# Shaping a minibinder for Methanohalophilus gamma-glutamylcyclotransferase

A glutamate with phenylalanines for neighbours marks this site on the target, gamma-glutamylcyclotransferase from Methanohalophilus.

Target sequence: MDIFVYGTLKKGFPNHHIIKDSVFIGKDTTADQYCMFDLGSFPAVVNTGNRCNIKGEVYCIDSDMLNSLDILEGKFFTRKKVKLESNREAWMYFLDTSACNTSNFPLIPNGDWNK

Starting minibinder sequence: MNKEDVREVFKELFEKLKNNPDLKIAYFIMSENAEKIEKEVEELFPKEEELAEAQVLRFVRDLTLAILKENLSDDEYFKVLDEVFEAVEEVV

Structure prediction before any mutation:
Amino acid sequence: MDIFVYGTLKKGFPNHHIIKDSVFIGKDTTADQYCMFDLGSFPAVVNTGNRCNIKGEVYCIDSDMLNSLDILEGKFFTRKKVKLESNREAWMYFLDTSACNTSNFPLIPNGDWNK
Amino acid sequence: MNKEDVREVFKELFEKLKNNPDLKIAYFIMSENAEKIEKEVEELFPKEEELAEAQVLRFVRDLTLAILKENLSDDEYFKVLDEVFEAVEEVV
């Protein structure tokens, strides 16, 4: 199964070691638009807005890795299937806005986390 | 959540690690690094600032992972990873 990662799991970012042995498919962008916010040490994408296409990376993972990523992302993020510009379907984690108010965080207007 | 809230989170995390026989090695490593943890908490936010729970969860998780990764072999680290994450989530 494919996962689209846009934050600290990306190659060259602090948590990449968790996914590094999975098969890298390529860079990609979400087909639909969302909003990405800067939470300091990590980004968060919400499904309640449409400011930008999100840039990221696609990995092919097994079910054990998917379970580990669900635990890693924690109770404030929920995964959903999304369409990518490549026409792939992939899992993507979204911040649950019911659990976190995003109005106080900076918007990342181009959907590309590079901090 | 403020700085004192984060200190309480780490206190509760230490208790969960201590009380789980499968996480005893993680408990000892985290306890040996208590001064580093306090230093990182002090540096994370000024006294008057508050952080959202999502930010605190990620801070506690990432600091815990960094300490364990530095002090465990890869095999040991990945064996405890999921249970440590679950413990962190329970205390935030």

The 92-residue binder meets that glutamate, E73, and the target's F42, F76 and F77 with helix 3, while helix 4 runs past target H17, S68, I71 and K75. Each design makes one substitution in the incumbent, the best binder so far. Structures and outcomes alike come from comparing computer predictions of the interface, not from measurements.

## 1. K69Y

Problem: How does K69Y, in helix 3, compare with the starting binder?

Solution: Predicted affinity rises, and K69Y is carried forward. Both lysine and tyrosine rest against target H17, but an aromatic ring may offer the histidine a broader surface. Elsewhere, binder D74 gains a salt bridge to target K20, which could also help, while binder R58 loses touch with target F77.

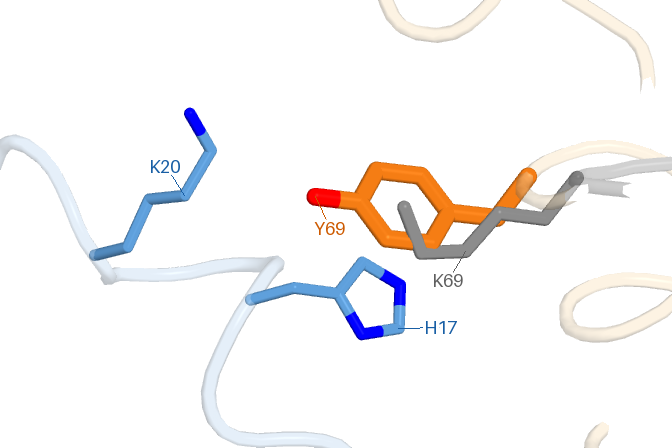
K69Y is shown with the old side chain in gray, the new one in orange, and target H17 and K20 in blue. Here and below, any dashes link polar atoms that lie close in one sampled model; only those that persist from model to model count as bonds in the text.

## 2. Q55Y

Problem: What follows when Q55Y replaces an amide with a ring in helix 3?

Solution: The design comes out far behind in the prediction, so Q55 stays. Glutamine hydrogen-bonds to the backbone of target L39 and lies against target F105. Tyrosine may be too bulky to do the same, but the variant cannot be placed reliably on the target, so its contacts are unknown.

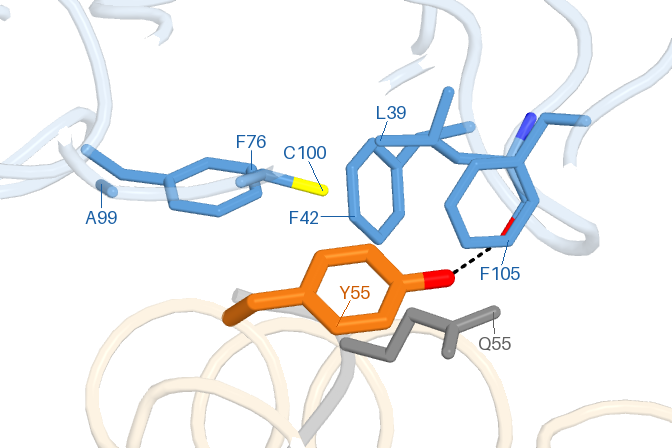
Q55Y is shown with target L39, F42, F76 and F105.

## 3. R58W

Problem: R58W trades a positive charge in helix 3 for a large aromatic group. What is the effect?

Solution: It is predicted to destabilize the complex severely and is dropped. Arginine touches target F42 and forms a salt bridge with target E73. Tryptophan contacts both and reaches target F77, yet cannot pair with the glutamate's charge. The added surface seems a poor exchange for the salt bridge.

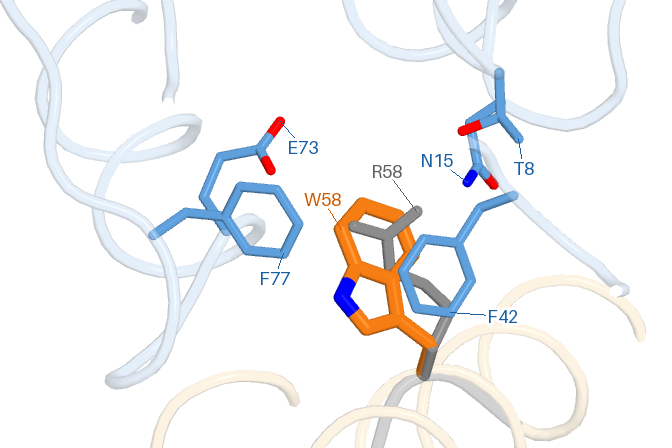
R58W appears among target F42, E73 and F77.

## 4. R58L

Problem: How does a smaller, aliphatic side chain fare at the same position, in R58L?

Solution: Predicted affinity falls steeply, and R58 remains. Leucine preserves the contact with target F42 but gives up the salt bridge to target E73. Two very different hydrophobic residues share this loss, suggesting that the charge pair is what matters.

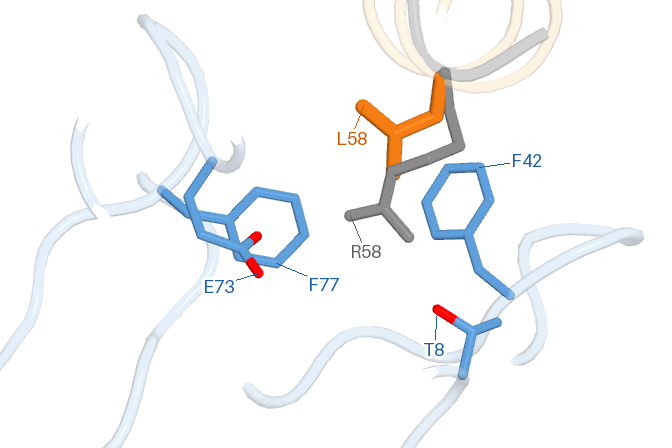
R58L is drawn beside target T8, F42, E73 and F77.

## 5. V92Y

Problem: What does V92Y do in the loop at the binder's C-terminus?

Solution: It greatly underperforms the incumbent in silico and is set aside. Valine only grazes target K75. Tyrosine settles against that lysine, while binder E89 stops doing so. The ring may displace a more useful interaction, although this hardly accounts for so large a drop.

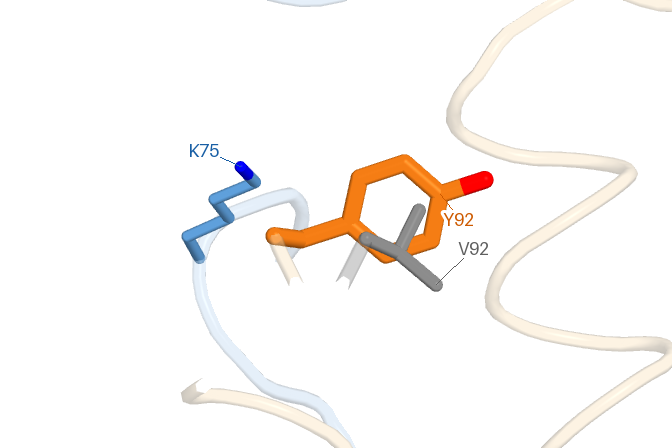
V92Y is shown next to target K75.

## 6. A54V

Problem: A54V adds two methyl groups in helix 3. How does the complex respond?

Solution: The substitution is predicted to stabilize the complex and joins the incumbent. Alanine touches target F76 and C100, and valine extends that reach to target F42. Binder Q55 also gains contact with target F42, and binder R58 with target F77. Valine probably fills hydrophobic space that alanine leaves open.

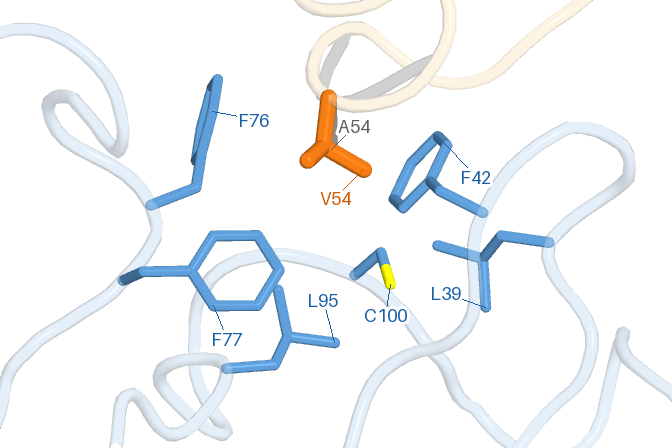
A54V appears with target F42, F76, F77 and C100.

## 7. F78Y

Problem: What comes of adding a hydroxyl to helix 4 through F78Y?

Solution: The design comes out behind in the prediction, so F78 is retained. Phenylalanine leans on target I18, whereas tyrosine instead hydrogen-bonds to the backbone of target H17. A hydroxyl must shed water to form such a bond, and the net gain may not repay the lost hydrophobic contact.

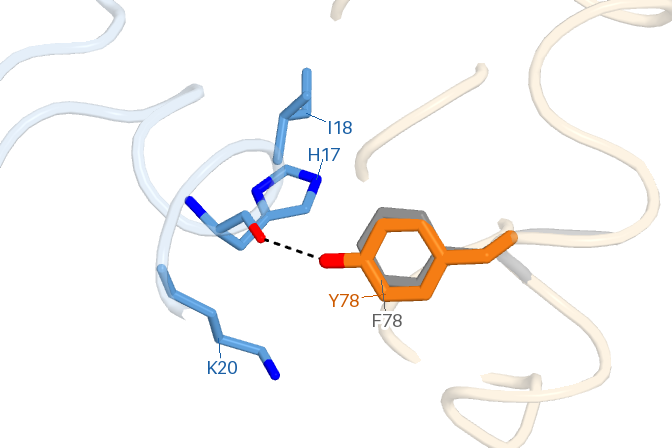
F78Y is drawn with target H17, I18 and K20.

## 8. E89Q

Problem: E89Q removes a negative charge from helix 4. What happens?

Solution: Predicted affinity is about unchanged, and the incumbent stands. Glutamate lies along target G74 and K75 and hydrogen-bonds to the K75 backbone. Glutamine keeps the K75 interactions, leaves G74 and adds a bond to the backbone of target I71. Binder L57 gains contact with target K75, while binder Q55 and R61 fit less closely against target L39 and L72, respectively. These changes may cancel, and the charge appears dispensable.

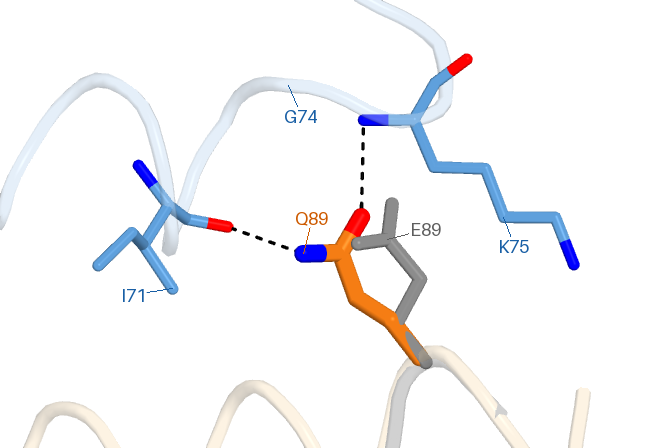
E89Q is shown alongside target I71, G74 and K75.

## 9. F85L

Problem: How does F85L, which replaces a ring in helix 4 with a branched chain, compare with the incumbent?

Solution: It outperforms the incumbent in silico and takes its place. Phenylalanine contacts target I71, L72 and G74, and leucine keeps only I71 and L72. The contacts alone do not explain the gain, though leucine may fit these aliphatic neighbours with less crowding.

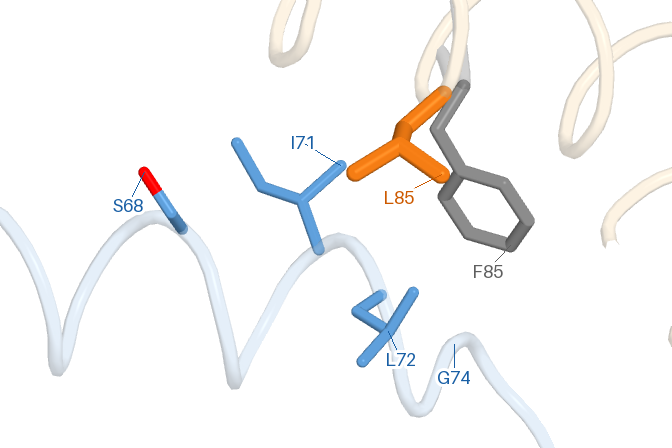
F85L appears beside target S68, I71, L72 and G74.

## 10. F78Y with L85 present

Problem: With leucine now at binder position 85, what does F78Y do?

Solution: Predicted affinity falls again, and phenylalanine stays. As before, a hydrogen bond to the target's H17 backbone replaces contact with its I18. Binder E86 also loses target I71, while binder D74 is no longer near the like charge of target D21. The repeated result points to a local preference for hydrophobic contact.

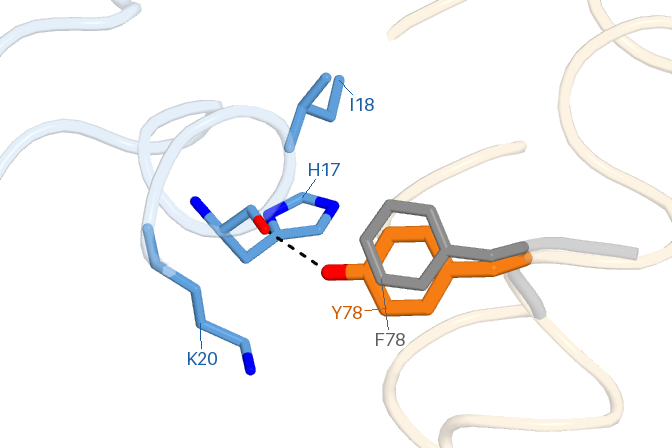
F78Y is pictured near target H17, I18 and K20.

## 11. E89K

Problem: What is the effect of reversing a charge in helix 4 with E89K?

Solution: The design finishes roughly level in the prediction, so E89 is kept. Lysine still lies along target G74 and K75 but lacks the hydrogen bond to the K75 backbone. Binder R58 also loses a backbone hydrogen bond and close packing with target E73, though not the salt bridge. Position 89 seems largely indifferent to charge.

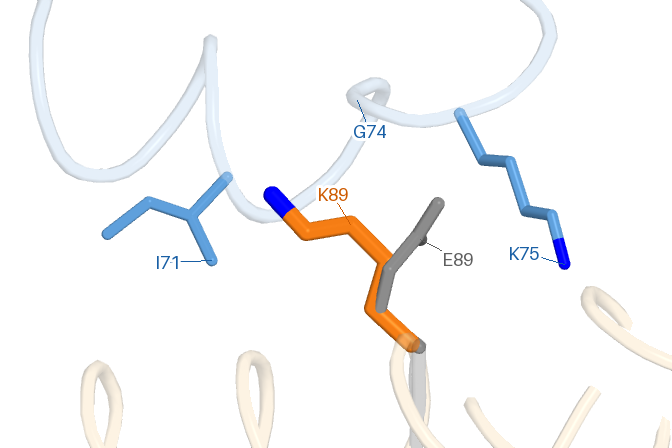
E89K is drawn with target I71, G74 and K75.

## 12. R61K

Problem: R61K exchanges one basic residue for another in helix 3. How does it fare?

Solution: It comes out ahead in the prediction and is adopted. Arginine rests on target L72 and hydrogen-bonds to its backbone. Lysine gives up that packing but bonds to the backbones of both target I71 and L72, so its compact ammonium group may suit these carbonyls better. Meanwhile, binder L57 gains contact with target K75. Binder R58 loses target F77 and keeps only its salt bridge with target E73.

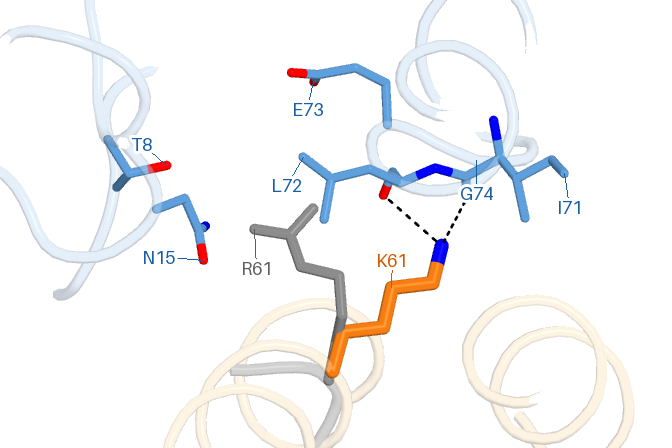
R61K is shown among target I71, L72, E73 and G74.

## 13. L85Y

Problem: What results when L85Y places a phenol ring in helix 4?

Solution: A sharp fall in predicted affinity leaves L85 in place. Both residues contact target I71 and L72, so the partners offer no explanation. Since leucine also beats phenylalanine here, a ring may be too bulky, and a hydroxyl in this nonpolar patch could add a further cost.

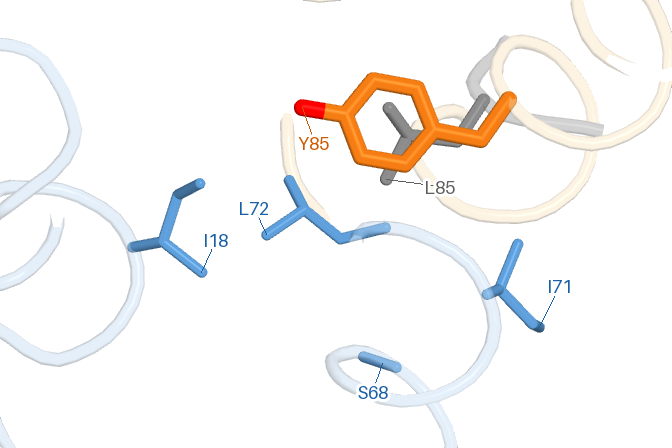
L85Y appears with target I18, S68, I71 and L72.

## 14. E53F

Problem: How does E53F, an acidic-to-aromatic substitution in helix 3, affect the design?

Solution: It is predicted to destabilize the complex greatly and is not kept. Glutamate sits against target F76, but phenylalanine finds no consistent partner, and the binder shifts on the target. Binder V54, F78 and E89 lose their respective contacts with target C100, I18 and G74. The damage probably reflects this wider rearrangement.

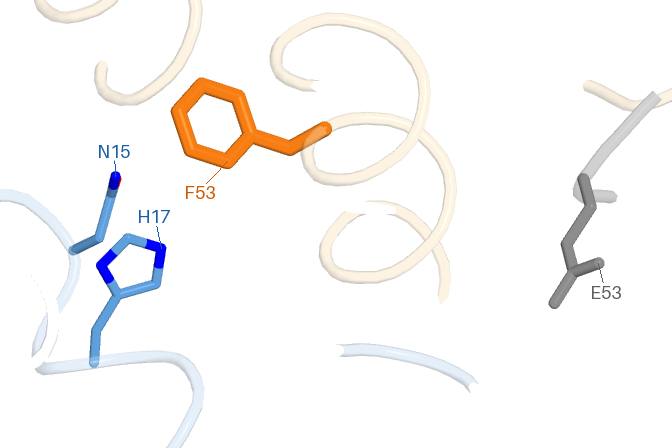
E53F is shown with target N15 and H17, with the old binder overlaid on the new pose.

## 15. V54I

Problem: V54I lengthens a helix 3 side chain by one carbon. What follows?

Solution: The design performs about as well as the incumbent in silico, and V54 stays. Isoleucine retains target F42, F76 and C100 and adds target L39 and F77. Binder Y69 gains contact with target K20, while binder E53 loses target F76. Valine apparently captures most of what this hydrophobic patch offers.

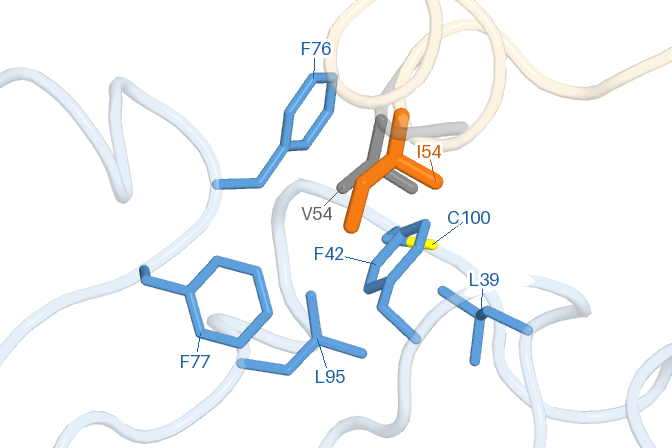
V54I is drawn amid target L39, F42, F76, F77 and C100.

## 16. E89Y

Problem: How does the binder fare with E89Y in helix 4?

Solution: It lands far behind in the prediction, so E89 remains. Tyrosine keeps contact with target G74 and K75, adds target I71, and hydrogen-bonds to the target backbone at I71 and L72 instead of K75. The backbone of binder V92 gains a bond to target K75, but binder K61 loses its bond to target I71. Because glutamine and lysine are tolerated at 89 in earlier incumbents, the likely problem is a rigid ring intruding on the partners of K61.

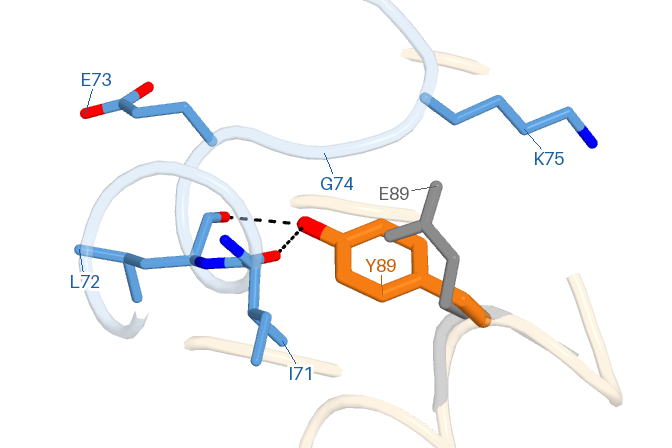
E89Y appears beside target I71, L72, G74 and K75.

## What this target wants

The best design combines A54V, R61K, K69Y and F85L. It far outperforms the start in silico, and its interface is predicted with confidence.

Its sequence is: MNKEDVREVFKELFEKLKNNPDLKIAYFIMSENAEKIEKEVEELFPKEEELAEVQVLRFVKDLTLAILYENLSDDEYFKVLDEVLEAVEEVV

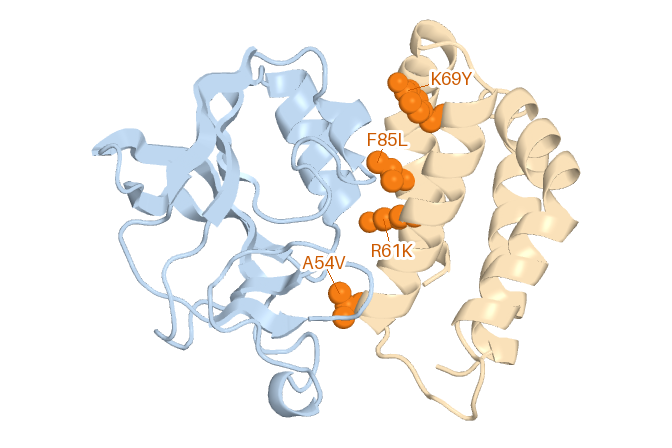
The whole final complex shows the target in pale blue, the binder in pale orange, and side chains that differ from the start as orange spheres.

On binder helix 3, the predictions favor precise polar partners: R58 for the charge of target E73, Q55 for the backbone of target L39, and K61 for the backbones of target I71 and L72. They also favor valine or isoleucine at 54 against target F42, F76 and C100, glutamate over phenylalanine at 53, and tyrosine at 69 beside target H17. On helix 4, they prefer nonpolar side chains at 78 and 85, with phenylalanine against target I18 and leucine against target I71 and L72. Position 89 accepts a flexible polar side chain, whether acidic, neutral or basic. Binder D62, Y77 and D82 hydrogen-bond to target N15, H17 and S68, respectively, but their importance is untested.

The predictions argue against hydrophobic replacements for binder R58, a hydroxyl on the ring at 78, and the aromatic residues tried at 53, 55, 85, 89 and 92.